The binder, a nanobody, covers a surface formed mainly by two helical stretches of a protein-disulfide reductase from Pristionchus, together with neighbouring strands and loops. Hydrophobic side chains make up much of this patch, with lysine, arginine and glutamate among them.

The target sequence, which may be a single domain of the protein: MASILGTVPIHKNHNLLAKDVLAGKLVLFYFSAYWCPPCRRFSKILKKFYIECRLLRPDVEVVFVSSDRSEQEMREYLSIQAEWYYLPFGHSSIPDLSRRFEVGGIPCVVVVSPSGDVISTKGRHEIEFNGETSE

The starting nanobody: EVQLVESGGGQVETGGSLRLSCQASGSISSVFLWAWFRQRPGKEREFVATIMSIAGMATYGSSVKGRFTISRDNAKSTVYLQMNSLKPEDTAVYYCYARSVDGSSWGQGTQVTVSS

Here is the predicted structure of the unmutated complex.
Amino acid sequence: MASILGTVPIHKNHNLLAKDVLAGKLVLFYFSAYWCPPCRRFSKILKKFYIECRLLRPDVEVVFVSSDRSEQEMREYLSIQAEWYYLPFGHSSIPDLSRRFEVGGIPCVVVVSPSGDVISTKGRHEIEFNGETSE
Amino acid sequence: EVQLVESGGGQVETGGSLRLSCQASGSISSVFLWAWFRQRPGKEREFVATIMSIAGMATYGSSVKGRFTISRDNAKSTVYLQMNSLKPEDTAVYYCYARSVDGSSWGQGTQVTVSS
């Protein structure tokens, strides 16, 4: 993780350093935006996943990477998300991560190991099983 | 709902190996986390291993790390626990566990007995 974000500021309740709060974590980079209707629907799914999986896997973390058009829009979107981490609005790491992970559209979840290796670029599909609803 | 049926338990000597299987059926596409727990004699049920549906990453309890391996075969809807270098303290009833956003499911358990 240090090789990907290092000393990039990261938010939850206050400014933190990514290297300090993401060390040893399986990180789900969540590329999303409030203006995107499929993103809003998927956020509900991801929120349930995050809350439930951390009961047994507290080493799983989400970092929201916003493509919102204003900081106000991003903060409005945060109000319907879980209490996970997010990158500062407009920070240069946002386009850097999109390029690094070759993100082609949103919503997108990129799964990164504690060592910083990309495990999957298909995390959205892997999470979006029909089990969000009963059969 | 998800139904879970364990198999592969039995008796084995210290240092031996066993492979537990957990056959899943029902709403298995909803499961985001699979796990094994165990209950040793006179103890509470304790965590052994997990594997997530995403990325296939596994995590282990400290007492089994390096000796046990959890894995999945999606085509067979089966989760495995390969147990190597078994010790008498591994004697327990082993339970398969599945977690979805709507709840959890447990198997009935399979007995593993490790003789000295």
């Amino acid at each position: 993780m240090a090789s990907i974000l290092g000393t990039v500021p990261i938010h939850k309740n206050h400014n933190l350093l990514a290297k300090d709060v993401l060390a040893g974590k399986l990180v789900l980079f969540y590329f999303s935006a409030y203006w995107c209707p499929p993103c809003r629907r998927f956020s509900k799914i991801l929120k349930k996943f995050y809350i439930e999986c951390r009961l047994l896997r507290p080493d799983v973390e989400v970092v929201f990477v916003s493509s919102d058009r204003s900081e106000q829009e991003m903060r409005e979107y945060l109000s319907i998300q879980a209490e996970w981490y997010y990158l500062p609005f407009g920070h240069s790491s946002i386009p850097d991560l999109s390029r690094r992970f070759e993100v082609g559209g949103i919503p997108c979840v990129v799964v990164v190991s504690p060592s910083g290796d990309v495990i999957s670029t298909k995390g959205r599909h892997e999470i979006e099983f029909n089990g969000e609803t009963s059969e | 709902e998800v139904q879970l049926v364990e198999s592969g338990g039995g008796q084995v000597e210290t240092g031996g190996s066993l492979r537990l299987s957990c056959q899943a059926s029902g709403s298995i596409s909803s499961v985001f986390l699979w796990a094994w727990f165990r209950q040793r004699p006179g103890k509470e049920r304790e965590f052994v291993a997990t594997i997530m549906s995403i990325a296939g990453m596994a995590t282990y309890g400290s007492s089994v790390k390096g000796r046990f391996t959890i894995s999945r075969d999606n085509a067979k809807s089966t989760v495995y626990l390969q147990m190597n270098s078994l010790k008498p303290e591994d004697t327990a009833v082993y339970y398969c566990y599945a977690r979805s956003v709507d709840g959890s499911s447990w198997g009935q358990g399979t007995q593993v007995t490790v003789s000295s």

All structures and binding outcomes described here come from computation, and none has been measured.

At the start, binder F32 in CDR1 and M52 and I54 in CDR2 gather around target F49. Binder L33, F37 and Y97 share target L56, binder M57 and T59 hydrogen-bond to target R57, and R99 in CDR3 forms a salt bridge with target E52. Each candidate is made from the best design so far, the incumbent, and compared with it.

The first candidate changes F to N at position 32 and I to Q at position 54. Predicted affinity falls sharply. F32 had lain against target F49, E52 and C53, and I54 against target L28, F49, E126 and I127; now no reliable binding arrangement emerges. Polar amides probably suit this greasy surface poorly, though the two effects cannot be separated.

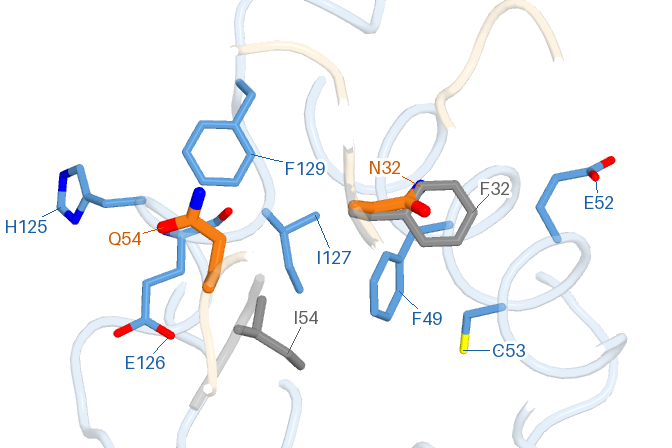
F to N at 32 and I to Q at 54, overlaid on the earlier pose near target F49 and I127, with old side chains gray, new ones orange and target residues blue. The close-ups each come from a single predicted structure, whose polar contacts are dashed; the description keeps to bonds found in a majority of the models.

Next come I to N at position 54, Y to L at 97 and D to Y at 102, and the candidate comes out far behind in the prediction. It cannot be placed on the target with confidence. D102 had no stable contact to lose, so the likelier costs are the hydrophobic contacts of I54 and the ring of Y97 against target L56.

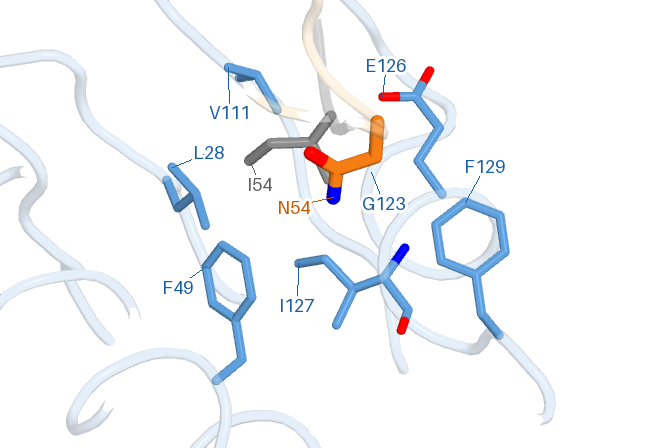
I to N at 54, overlaid on the earlier pose among target L28, F49, V111 and I127.

With S to T at position 29, L to I at 33 and M to K at 52, predicted affinity falls steeply. No dependable complex is modelled. M52 had sat among target F49, C53, R57 and V60, where lysine would bring a positive charge next to both nonpolar groups and an arginine. That is a plausible cause, although reshaping L33 against target L56 may contribute.

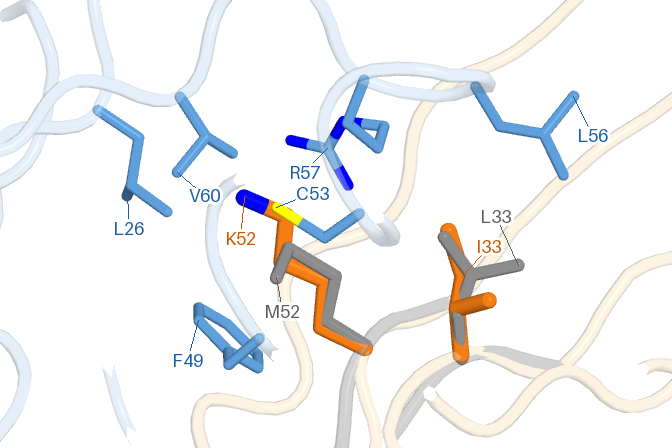
M to K at 52 and L to I at 33, overlaid on the earlier pose beside target F49, L56 and R57.

A single change, S to Y at position 29, comes out behind in the prediction. The serine only grazed target F129 and N130, whereas tyrosine rests against F129. However, two hydrogen bonds disappear, from the binder's A55 backbone to target E126 and from binder T59 to target R57. The new aromatic contact may not repay the adjustment elsewhere.

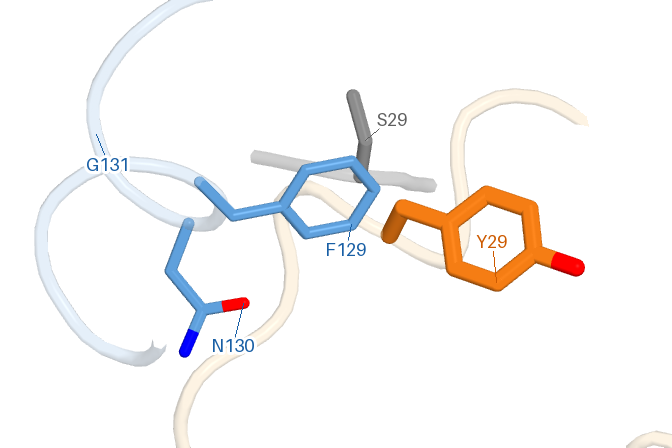
S to Y at 29, beside target F129 and N130.

Changing F to W at position 32 makes predicted affinity rise greatly. Tryptophan keeps the contacts with target F49 and C53, trades E52 for K48 and I127, and hydrogen-bonds to the I127 backbone. Its larger ring spans both helical stretches and carries an NH donor that phenylalanine lacks, which likely explains the gain. Binder A55 shifts from target I119 to L26, and the A55 and T59 hydrogen bonds are lost here too, so neither appears essential. This candidate becomes the incumbent.

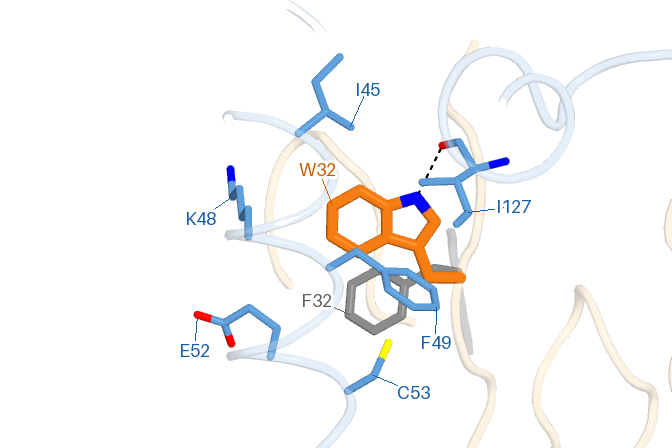
F to W at 32, among target K48, F49, C53 and I127.

The next candidate pairs W to L at position 32 with L to F at 33 and lands far behind in the prediction. Its placement is uncertain. Leucine can supply neither the reach nor the hydrogen bond of tryptophan, while phenylalanine may crowd the space that L33 fills against target C53, L56 and R57.

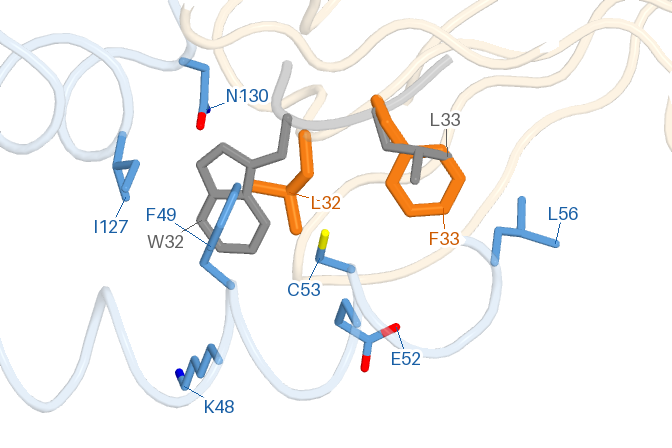
W to L at 32 and L to F at 33, with target F49, C53, L56 and I127.

V to I at position 31 and M to L at 52 together come out ahead in the prediction. V31 had brushed target N130, and I31 makes no lasting contact. L52 retains target R57 and V60 but gives up F49 and C53. The contacts do not account for the improvement. Both changes carry forward.

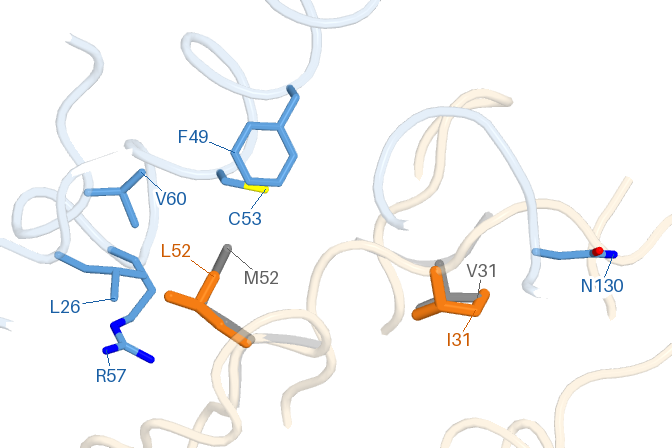
M to L at 52 and V to I at 31, with target F49, R57, V60 and N130.

With I to F at position 51, A to S at 58 and R to N at 99, predicted affinity rises. Positions 51 and 58 only skim target R57, before and after. N99 replaces the salt bridge to target E52 with a hydrogen bond, so a positive charge seems unnecessary there. Binder T50 gains contact with target L56 and a hydrogen bond to R57, while binder L52 and M57 lose target V60 and L26 respectively. A resettling of CDR2 may help, but no single change can take the credit. All three enter the incumbent.

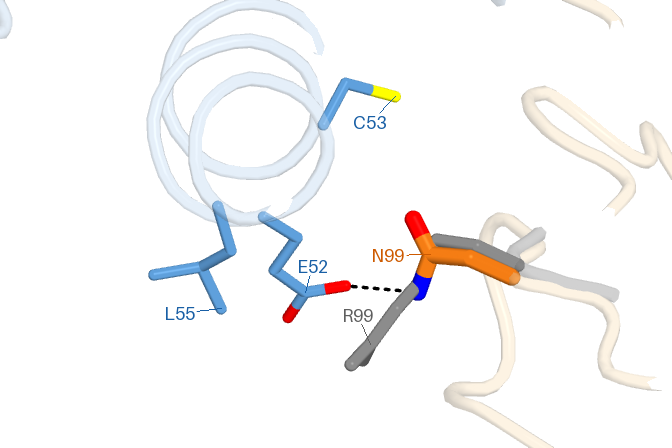
R to N at 99, beside target E52.

F to E at position 51, S to I at 58 and D to E at 102 put the next candidate behind in the prediction. None of these positions has more than a marginal contact, which suggests an indirect effect. Binder T50 loses its hold on target L56 and R57, and binder L33 also leaves R57. Gains elsewhere, including a backbone hydrogen bond between binder S29 and target N130, apparently do not compensate.

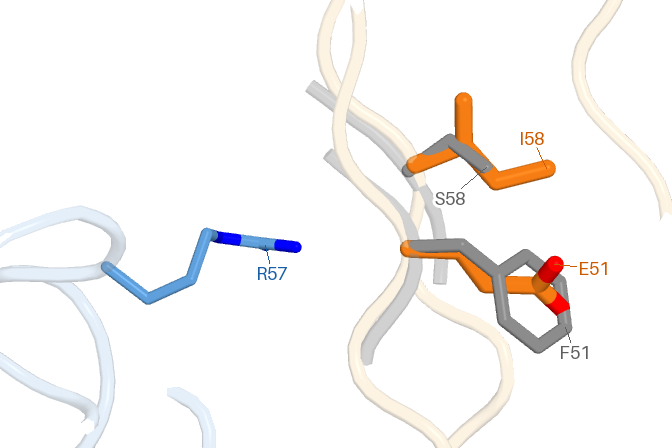
S to I at 58 and F to E at 51, near target R57.

Changing S to A at position 30, T to V at 50 and D to Y at 102 leaves predicted affinity about level. A30 still lies against target F129 and N130 but loses serine's hydrogen bonds to the target backbone. V50 likewise keeps target L56 and R57 without the hydrogen bond, and position 102 stays at the fringe of target K48. Fit may matter more than the hydroxyls at 30 and 50. The incumbent stands.

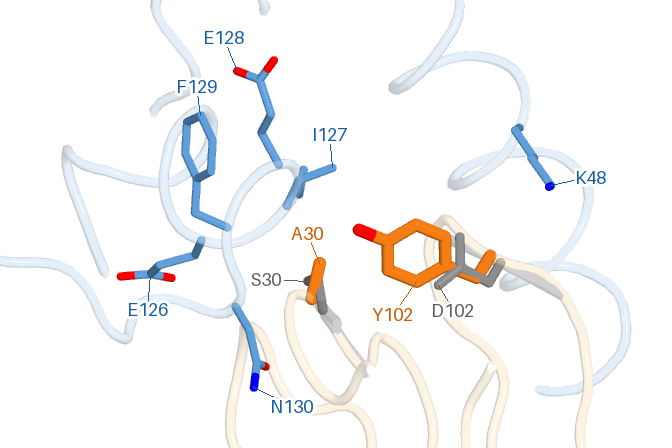
S to A at 30 and D to Y at 102, with target K48, F129 and N130.

For L to A at position 52, Y to K at 97 and G to H at 103, the result is a large fall in predicted affinity. The candidate finds no convincing position on the target. Alanine removes most of the side chain that met target R57, and lysine replaces the ring on target L56 with a flexible, charged chain. Either could be responsible, as could added bulk at 103, near target K48.

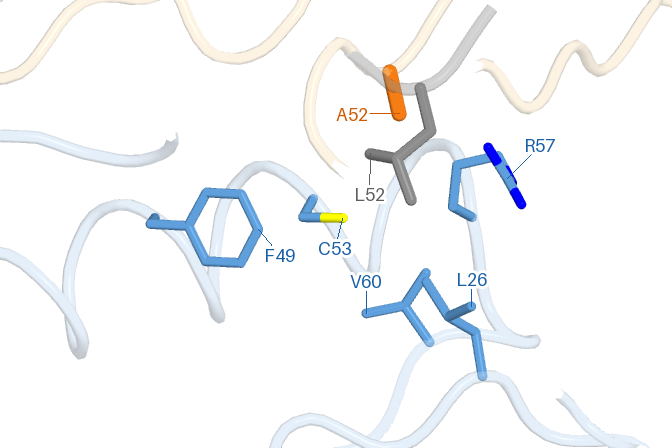
L to A at 52, with target F49, C53, R57 and V60.

S to G at position 29, V to A at 101 and D to L at 102 roughly tie with the incumbent in the prediction and are not kept. Position 29 has no regular partner either way, and 102 loses only a glancing touch on target K48. A101 preserves the hydrogen bond to K48, as expected for a bond made by the backbone.

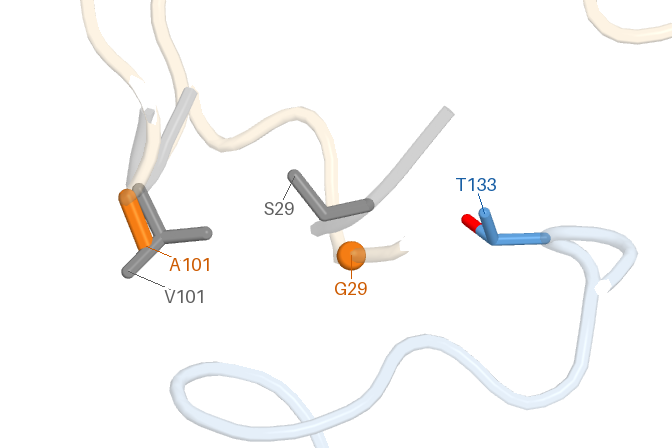
V to A at 101 and S to G at 29, with target T133.

A candidate with W to M at position 32, L to M at 52 and S to E at 58 comes out far behind in the prediction. Its binding mode is unresolved. Methionine at 52 was compatible with earlier incumbents, so suspicion falls mostly on losing the tryptophan that links target F49 and I127, although the new charge at 58 is untested alone.

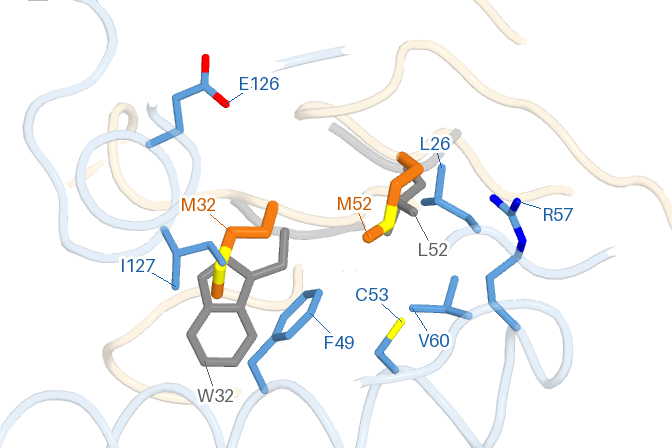
W to M at 32 and L to M at 52, with target F49, C53, R57 and I127.

After I to M at position 54 and V to A at 101, predicted affinity is essentially unchanged. I54 touches target V111, G123, E126 and I127; methionine keeps V111 and I127 and exchanges the others for L28 and F49. This hydrophobic site seems to accept either shape. A101 now scarcely reaches target K48, at no evident net cost. Neither change is adopted.

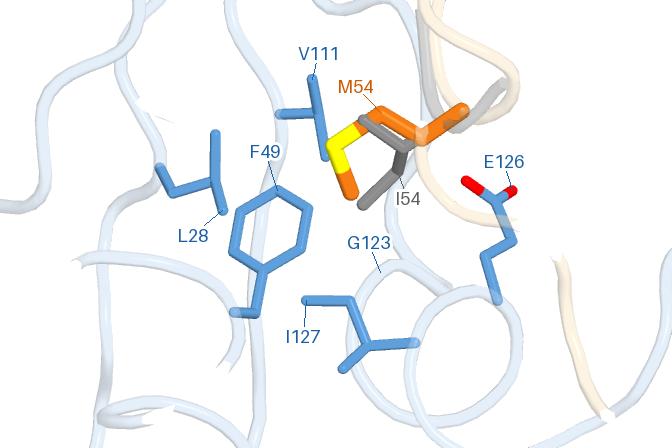
I to M at 54, among target L28, F49, V111 and I127.

M to N at position 57, T to Q at 59 and G to P at 103 come out about even in the prediction, and the incumbent stays. Binder N57 still hydrogen-bonds to target R57 but loses target P114, while binder Q59 adds a hydrogen bond to target D59. P103 moves clear of target K48, which gains bonds from the backbones of binder S100 and D102. Binder T50 lets go of target L56 and R57, so gains and losses may cancel.

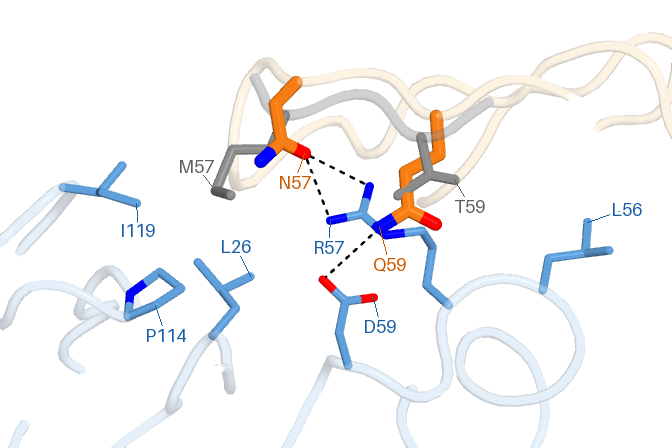
M to N at 57 and T to Q at 59, with target R57, D59 and P114.

The best design overall carries V to I at 31, F to W at 32, I to F at 51, M to L at 52, A to S at 58 and R to N at 99. It comes out far ahead of the start in the prediction, with a confidently modelled interface.

Its sequence: EVQLVESGGGQVETGGSLRLSCQASGSISSIWLWAWFRQRPGKEREFVATFLSIAGMSTYGSSVKGRFTISRDNAKSTVYLQMNSLKPEDTAVYYCYANSVDGSSWGQGTQVTVSS

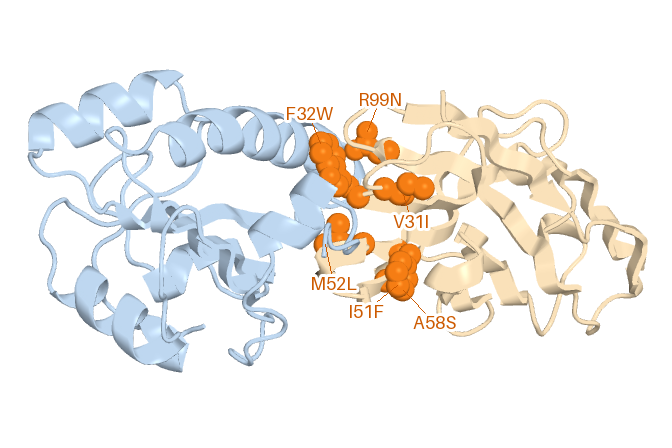
The final complex, with the target pale blue, the binder pale orange and side chains that differ from the start as orange spheres.

The predictions most clearly favor tryptophan at binder position 32, spanning target K48, F49, C53 and I127 and bonding to the I127 backbone. They also favor sizeable nonpolar side chains at 52 (leucine or methionine) and 54 (isoleucine or methionine). Binder L33, F37, T50 and Y97 cover target L56, CDR2 surrounds target R57, and a neutral amide at 99 suffices for target E52. Binder positions 30, 57, 59, 101 and 102 look more forgiving. The changes to avoid, inferred mostly from combinations, are nonaromatic residues at 32, polar amides at 54, a charged or very small residue at 52, loss of the ring at 97, and tyrosine at 29.